# Substitutions in a nanobody directed at a Serratia DUF1493 family protein

The starting design was a 119-residue nanobody, modelled with its CDRs and one framework face lying against helices and loops of a DUF1493 family protein from Serratia.

Target sequence: MDDIDNAVFKLIQEHSPYGDKRPITKETDFRSDLRMIWEDVNDMMGEYFEKFHIEPGEYELVTYFPKQQPLRPILHLFGVAKAEPPPKLTAGMLVESAKAGRWLY

Starting nanobody: QVQLQESGGGLVQSGGSLRLSCAASRNTYIIKSWGWYRQAPGNQRELVASISSDGTKLYVDSVKGRFTISRDIAENTVYLQMNSLNPEDTAVYYCKGSGRLGGKLEFYWGKGTQVTVSS

Backbone model:
């Protein structure tokens, strides 16, 4: 049992709207699996960096939870932009960054 | 500018013990939590143990039960007691301190101390 894995998963479950009803794995995606919104993830990540003393580096929540883009439907009409989904933010990413002491992604 | 300084490294035989120490040069009140990291040649630096501001200790599995992190708040010093050392523990060991300055989380690193475990 890895103390760091368990400590990170405990923090995630304390912020999860499902509590203990949905177990956390390293593949757990905060948006799609836990249905967390920007404010919930922002609060959790703030506690995460502080509790595990992780250098945030170039971490920005907007990378994973972009703000609404009112022009996106217009760009699809012109066929100019191919919308890519935002990258996932997963429990495994938090575990690995905690072991490194810095944000790896 | 805060500087962290490690001491206590050296050469030891397998099964032996070492005690590492790390102290801040000044402004030690800023540092509230501490960590020990190690880096073997060709590898990335990795966490070994940490102690949070509330006293909570975390260890990686490879050292759990053999290493103990502790601190002396009055001397603003952190220690790593390393028992039952084996050659896989050979690395440069780094101290890391962290705390808030003006609301911003700040991080400080030591210069490292070599630990070599012979078979």
């Amino acid at each position: 049992m890895d103390d760091i894995d368990n400590a990170v998963f405990k923090l995630i479950q304390e912020h999860s709207p499902y509590g203990d009803k949905r177990p956390i794995t390293k593949e757990t995606d905060f948006r799609s699996d836990l249905r967390m919104i920007w404010e919930d993830v922002n609060d959790m990540m703030g506690e995460y960096f502080e509790k595990f003393h992780i250098e945030p580096g170039e971490y920005e929540l907007v990378t994973y939870f972009p703000k609404q883009q009112p022009l996106r439907p217009i760009l699809h009409l012109f066929g100019v932009a191919k919308a890519e989904p935002p990258p996932k933010l997963t429990a495994g990413m938090l575990v690995e960054s905690a072991k490194a002491g810095r944000w790896l992604y | 500018q805060v500087q962290l300084q490690e001491s206590g490294g050296g050469l030891v035989q397998s099964g032996g013990s070492l005690r590492l120490s790390c102290a801040a040069s000044r402004n030690t009140y800023i540092i509230k939590s501490w960590g020990w990291y190690r880096q073997a040649p060709g590898n990335q630096r990795e966490l070994v143990a940490s102690i949070s501001s509330d006293g909570t200790k975390l260890y990686v599995d490879s050292v759990k039960g053999r290493f103990t992190i502790s601190r002396d708040i009055a001397e603003n010093t952190v220690y790593l007691q390393m028992n039952s050392l084996n050659p896989e523990d050979t690395a440069v060991y780094y101290c890391k301190g962290s705390g808030r300055l003006g609301g911003k989380l700040e991080f400080y690193w030591g210069k490292g101390t070599q630990v070599t475990v012979s078979s």

Numbering runs sequentially along each chain, not by an antibody scheme. CDR3 covered the target's Glu50 and its loop from His53 to Pro56. In the framework, Trp109 hydrogen-bonded to target Glu55, Leu47 rested on target Ile4 and Lys99, and Lys64 paired with target Asp3.

All structures and binding effects were computed, not measured. Each variant was made from, and compared with, the best design so far, called the template.

## Lys96Asn + Ser98His + Arg100Gln

In CDR3, Lys96 formed a salt bridge with target Glu55 and hydrogen bonds to the target backbone at His53 and Gly101. Ser98 hydrogen-bonded to target His53, and Arg100 paired with target Glu50. Predicted affinity for this variant was compromised. No reliable binding mode emerged, possibly because two positive charges facing acidic residues had been removed together.

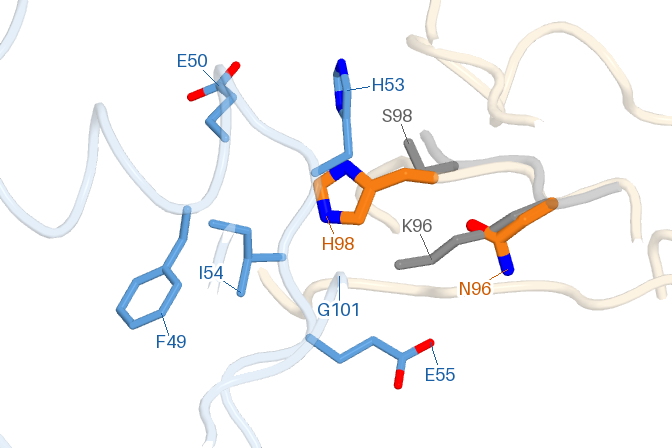
Lys96Asn and Ser98His laid onto the template's pose near target Glu50, His53 and Glu55, with old side chains gray, new ones orange and target residues blue. These views use one predicted model apiece and draw its polar contacts as dashes; the text follows the consensus of the predictions, so the two can differ.

## Leu105Val

Leu105 in CDR3 only grazed target Phe49 and Glu50. Substituting valine pushed predicted binding sharply downward. The complex could not be modelled with confidence. Valine may have been too short to reach the target helix, although such light initial contact hardly explained so large a loss.

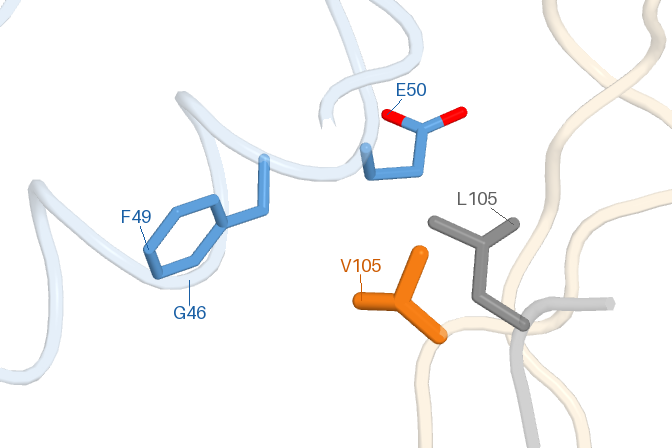
Leu105Val beside target Gly46, Phe49 and Glu50.

## Ser98Lys

Lysine replaced the CDR3 serine that hydrogen-bonded to target His53. The variant showed much poorer predicted binding, and its placement was uncertain. Despite the acidic residues nearby, a long cationic side chain probably did not fit where a small hydroxyl had sat.

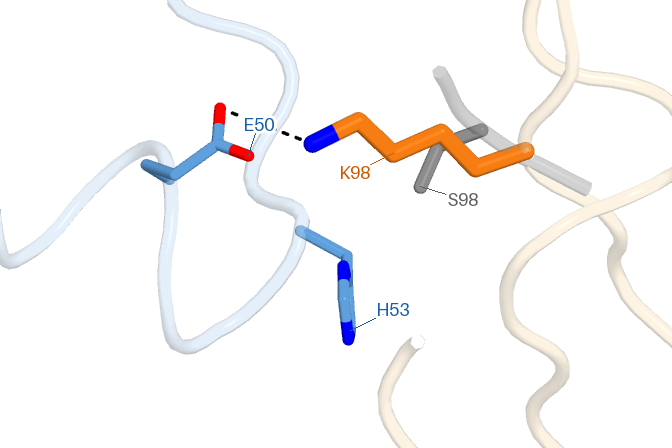
Ser98Lys with target Glu50 and His53.

## Phe107Tyr

Phe107 in CDR3 lay across target His53, Ile54, Glu55 and Pro56. With tyrosine there, computed affinity was severely compromised. No dependable arrangement was found. The added hydroxyl may have crowded the target loop or been buried without a hydrogen-bonding partner.

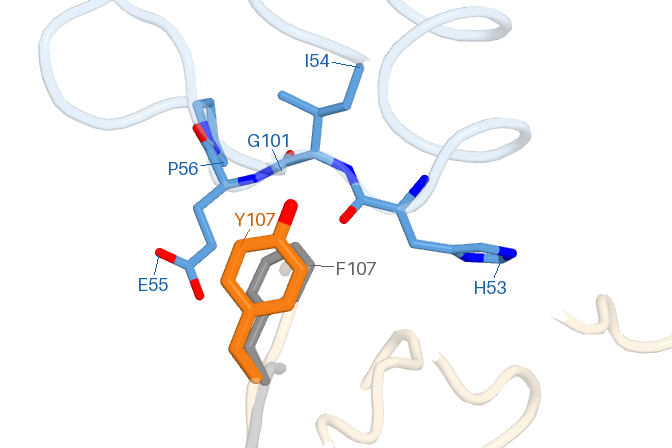
Phe107Tyr laid onto the template's pose, with target His53 to Pro56 and Gly101.

## Leu101Ile

Leu101 in CDR3 had no persistent contact with the target. Exchanging it for isoleucine left predicted binding essentially where it was, and the starting design remained the template. Isoleucine likewise found no lasting partner, which probably made the altered branching immaterial.

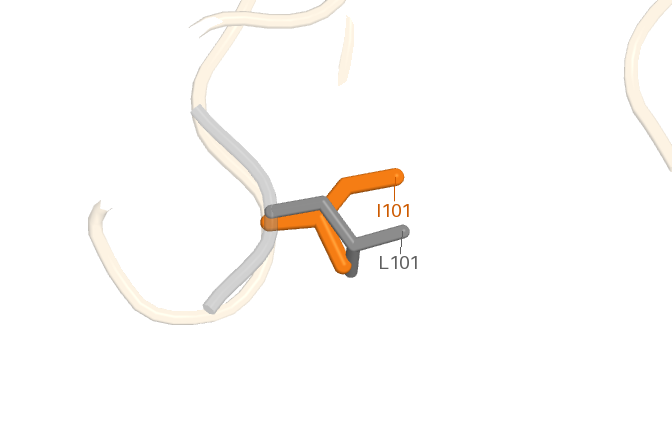
Leu101Ile, with no target residue near enough to be drawn.

## Tyr59Asn + Leu105Ile + Phe107Leu

Tyr59 in CDR2 brushed target Asp3 and Ile4, Leu105 skimmed target Phe49 and Glu50, and Phe107 covered the target loop from His53 to Pro56. The variant showed better predicted binding and became the template.

Ile105 settled against target Phe49, Glu50 and Pro56, Leu107 retained target His53 to Glu55, and Asn59 only grazed target Asp3. Binder Ser33 shifted from target His53 to Glu50 and Lys51, while binder Leu58 lost target Phe52. A smaller residue at position 107 may have let the interface reseat, but no substitution could be credited individually.

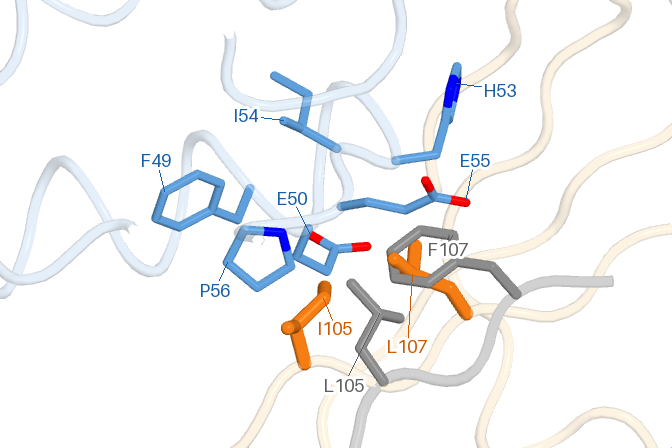
Phe107Leu and Leu105Ile against target Phe49, Glu50 and His53 to Pro56.

## Ser52Thr

Ser52 in CDR2 rested against target Lys51. Predicted affinity for Ser52Thr was improved, and the substitution was carried forward.

Thr52 kept that contact, and new hydrogen bonds joined binder Ser33 to the backbone of target Lys51, binder Ser50 to target His53, and the backbone of binder Asn59 to target Asp3. Ser33 no longer leaned on target Glu50. Threonine's extra methyl group and preference for extended backbones may have steadied CDR2 and aligned its neighbours.

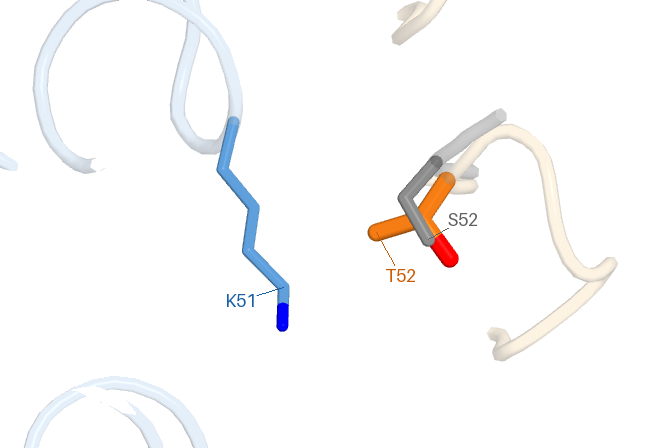
Ser52Thr next to target Lys51.

## Asn59Ala

Asn59 in CDR2 hydrogen-bonded through its backbone to target Asp3. Alanine moved predicted binding in neither direction appreciably and was not retained. The bond persisted, and binder Lys64 gained packing against Asp3. The asparagine side chain appeared dispensable, as would be expected for a main-chain contact.

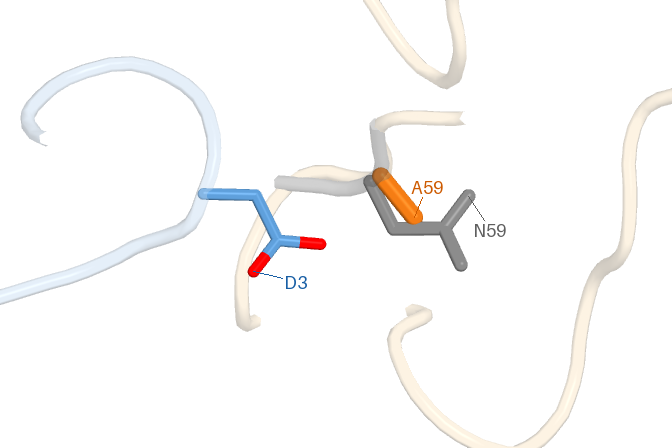
Asn59Ala next to target Asp3.

## Gly35Ile + Asn59Leu + Ile105Pro

Gly35 in CDR1 lightly touched target His53, the Asn59 backbone bonded to target Asp3, and Ile105 lay on target Phe49 and Glu50. The variant showed far poorer predicted binding, with no well-defined complex. Added bulk beside target His53 or a proline-constrained CDR3 could have been responsible, but the effects were not separable.

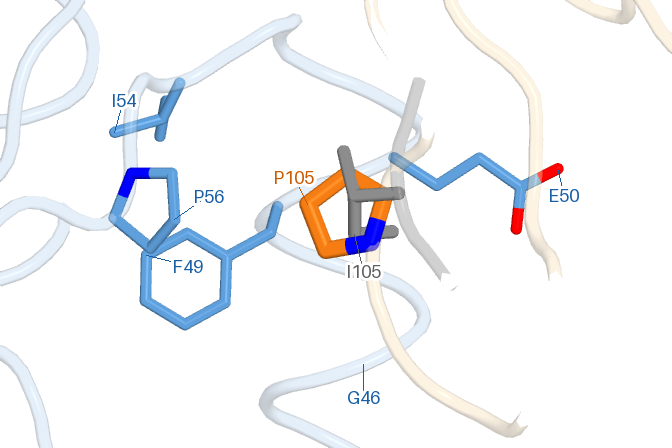
Ile105Pro with target Phe49, Glu50 and Pro56.

## Ser33Pro + Leu58Pro + Lys96Arg

Ser33 in CDR1 bonded to the backbone of target Lys51, and Leu58 in CDR2 covered target Asp3, Ile4 and Ala7. Lys96 engaged target His53, Glu55 and Gly101. Modelled affinity for the combination was heavily compromised, and the nanobody could not be placed reliably. The prolines may have distorted their strands, while arginine, though still positive, may have been too broad for the lysine site.

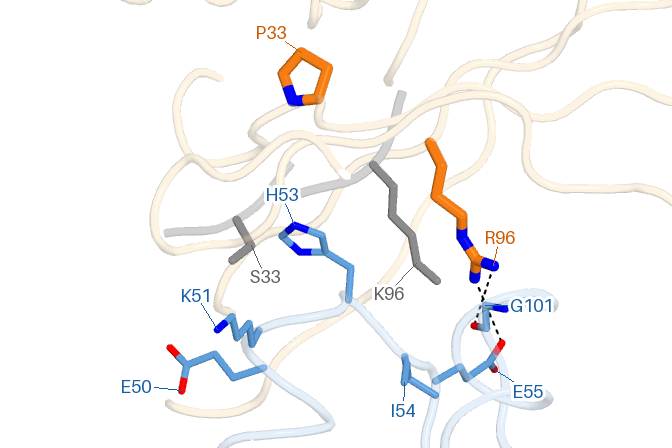
Lys96Arg and Ser33Pro among target Lys51, His53, Glu55 and Gly101.

## Ser33Tyr

Binder Ser33 sat against target Lys51 and hydrogen-bonded to its backbone. Tyrosine drove predicted binding steeply downward. No trustworthy structure resulted. A position so close to the target main chain probably lacked room for an aromatic ring.

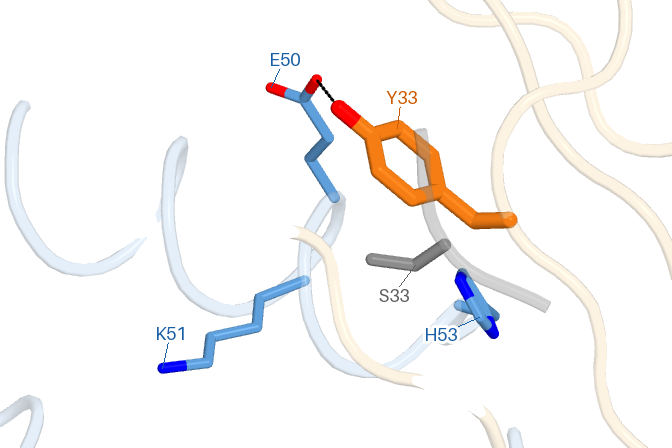
Ser33Tyr beside target Glu50, Lys51 and His53.

## Ile105Phe

Ile105 in CDR3 contacted target Phe49 and Glu50. The phenylalanine variant showed much poorer computed binding.

The ring kept both contacts and reached target Pro56. Binder Asp54 and Arg100 gained salt bridges to target Lys51 and Glu50, respectively, whereas binder Lys96 lost its bridge to target Glu55 and binder Ser98 its packing against Glu50. The larger ring may have displaced CDR3, but these mixed changes did not clearly account for the result.

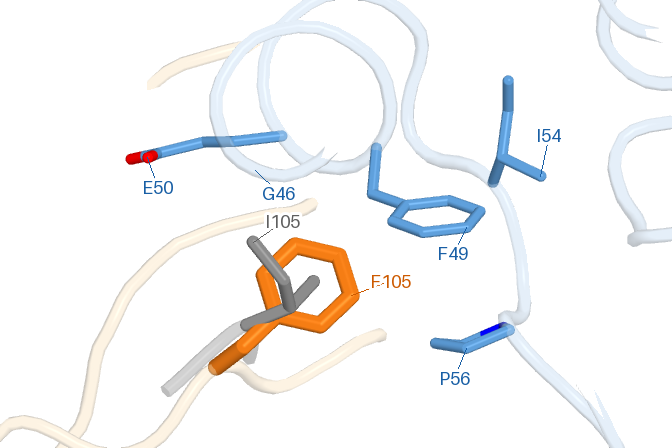
Ile105Phe against target Phe49, Glu50, Ile54 and Pro56.

## Gly99Tyr

Gly99 in CDR3 made marginal contact with target Glu50. Predicted affinity for Gly99Tyr was greatly reduced. Tyrosine also only grazed Glu50. Binder Ser33 gained a bond to that residue's backbone, but binder Lys32 and Ser98 stopped packing against it, and binder Gln44 lost its hydrogen bond to target Arg102. Glycine may have allowed a loop shape that larger residues disfavored.

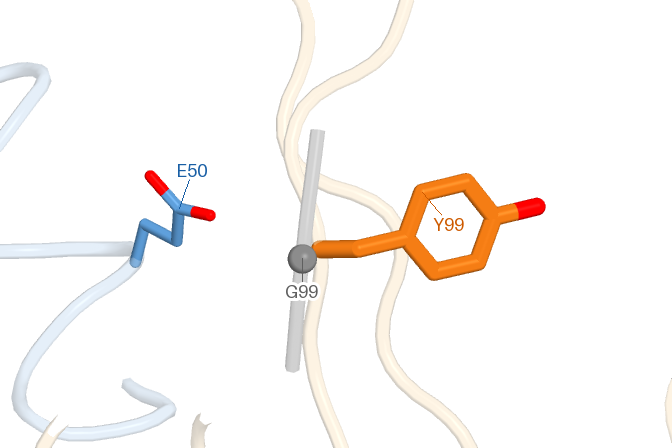
Gly99Tyr near target Glu50.

## Leu58Asn

Leu58 in CDR2 lay on Asp3, Ile4 and Ala7 of the target's N-terminal helix. Asparagine sent predicted binding far lower, leaving the binding mode unresolved. Although similar in size to leucine, the polar amide was probably a poor match for the nonpolar surface of Ile4 and Ala7.

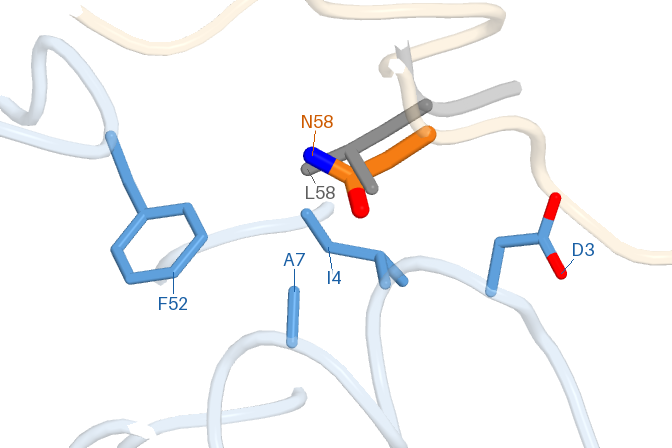
Leu58Asn with target Asp3, Ile4, Ala7 and Phe52.

## Lys96Tyr

Binder Lys96 paired with target Glu55 and bonded to the target backbone at His53 and Gly101. The tyrosine variant showed far weaker predicted binding and had no convincing orientation on the target. A rigid, neutral ring presumably could not replace a flexible side chain whose ammonium group linked two target loops.

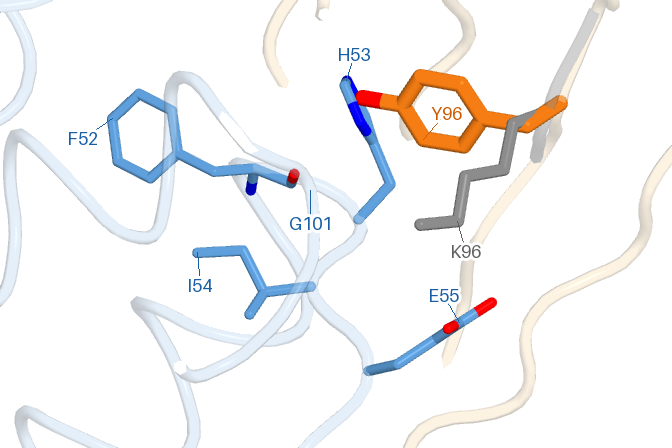
Lys96Tyr laid onto the template's pose near target His53, Glu55 and Gly101.

## Arg100Tyr

In this template, Arg100 of CDR3 lay against target Glu50 without a salt bridge. Expected affinity for Arg100Tyr was severely compromised. The geometry of the complex became uncertain. Arginine's charge and reach may have suited this acidic helix even without a direct ion pair.

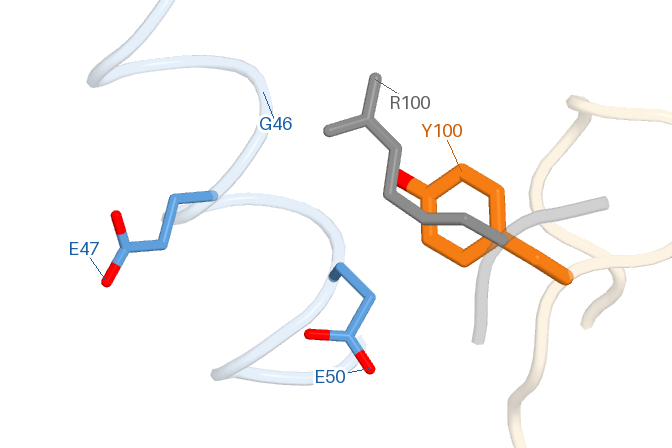
Arg100Tyr beside target Gly46, Glu47 and Glu50.

## Gly99Leu + Arg100Tyr + Leu107Phe

Within CDR3, Gly99 brushed target Glu50, Arg100 rested on it, and Leu107 covered target His53 to Glu55. Together, the substitutions pushed modelled binding strongly downward.

Phe107 regained target Pro56, but Leu99 made no lasting contact and Tyr100 scarcely reached Glu50. Binder Lys32 and Ser33 lost packing against target Glu50 and Lys51, respectively, and binder Gln44 released target Arg102. Arg100Tyr, already unfavorable alone, may have been enough to cause the decline.

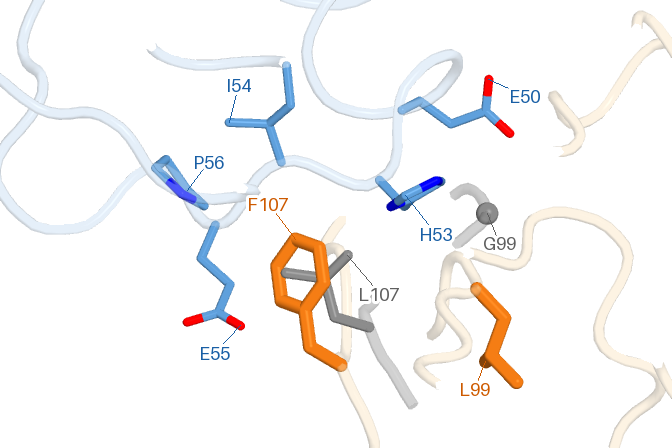
Leu107Phe and Gly99Leu with target Glu50 and His53 to Pro56.

## Ile105Leu

This substitution restored the starting residue in place of Ile105, which touched target Phe49 and Glu50. The variant showed better predicted binding and became the template.

Leu105 held both contacts and added target Pro56. Binder Arg100 gained a salt bridge to target Glu50 and a hydrogen bond to the backbone of target Gly46, while binder Lys32 left Glu50. Leucine branches farther from the backbone than isoleucine or valine and is smaller than phenylalanine, so it probably matched this patch more closely.

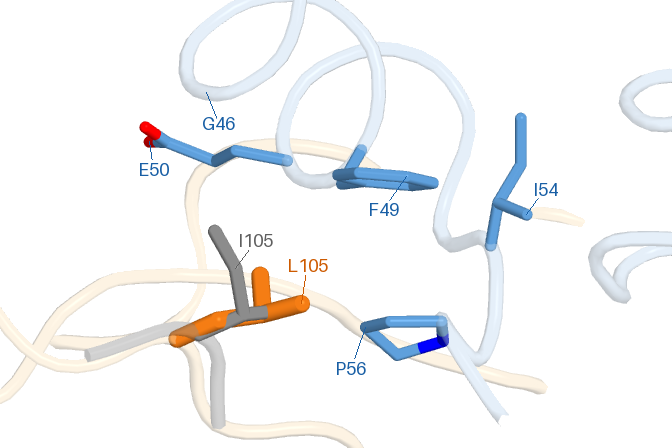
Ile105Leu against target Gly46, Phe49, Glu50 and Pro56.

## Ser33Gly + Leu58Phe + Arg100Asn

Binder Ser33 bonded to the backbone of target Lys51, Leu58 covered target Asp3, Ile4 and Ala7, and Arg100 held target Gly46 and Glu50. Predicted affinity for this variant was greatly compromised, and the template was kept. No reliable complex was obtained. The missing hydroxyl, the bulkier ring and the lost charge could each have contributed.

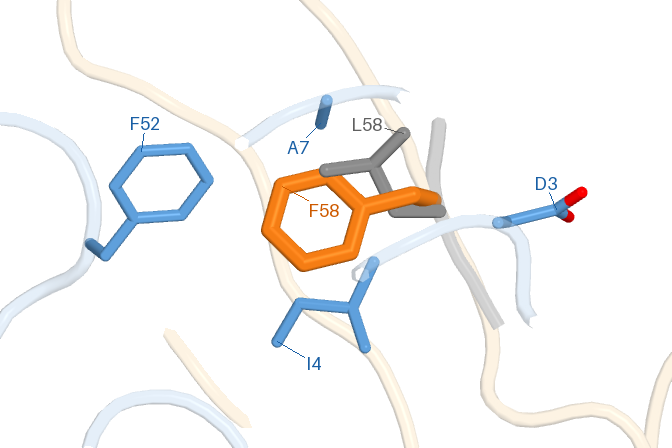
Leu58Phe with target Asp3, Ile4, Ala7 and Phe52.

## Ser52Thr + Tyr59Asn + Phe107Leu in the final design

The best design overall differed from the start by these three substitutions. Its predicted binding was far better than that of the starting nanobody, and its interface was modelled with confidence.

Final nanobody: QVQLQESGGGLVQSGGSLRLSCAASRNTYIIKSWGWYRQAPGNQRELVASITSDGTKLNVDSVKGRFTISRDIAENTVYLQMNSLNPEDTAVYYCKGSGRLGGKLELYWGKGTQVTVSS

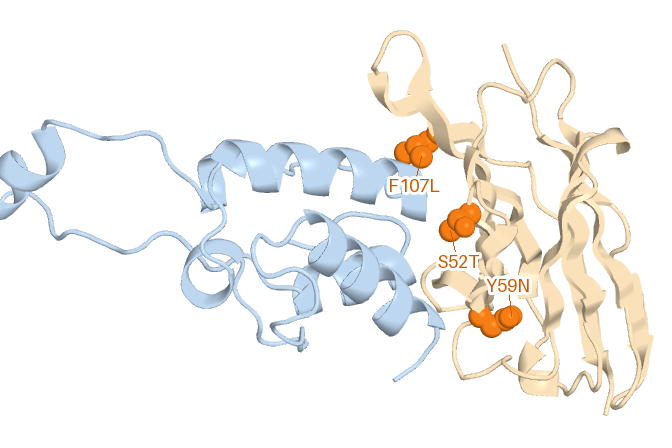
The whole final complex, with the target pale blue, the binder pale orange and the side chains of Ser52Thr, Tyr59Asn and Phe107Leu as orange spheres.

The predictions favored a binder that surrounded target Glu50, His53 and Glu55 with positive charge and small hydrogen-bonding groups. On the binder, this meant Lys96 reaching the backbone of two target loops, Arg100 pairing with target Glu50, serines at positions 33, 50 and 98, and Thr52 against target Lys51. Framework residues Tyr37, Gln44, Leu47, Lys64 and Trp109 extended the interface but were never varied.

For packing, the predictions favored medium-sized aliphatic side chains: Leu58 on the target's N-terminal helix, Leu105 against target Phe49 and Pro56, and Leu107 over target His53 and Glu55, although the last was never tested alone. Binder position 59 tolerated alanine, and position 101 tolerated isoleucine.

The computed results argued against bulky residues at binder positions 33, 98 and 99, loss of positive charge at 96 or 100, a polar amide at 58, tyrosine at 107, and either a shorter or an aromatic side chain at 105. Prolines appeared only in unfavorable combinations. Overall, the predictions favored small adjustments of shape that preserved the charged and hydrogen-bonded contacts.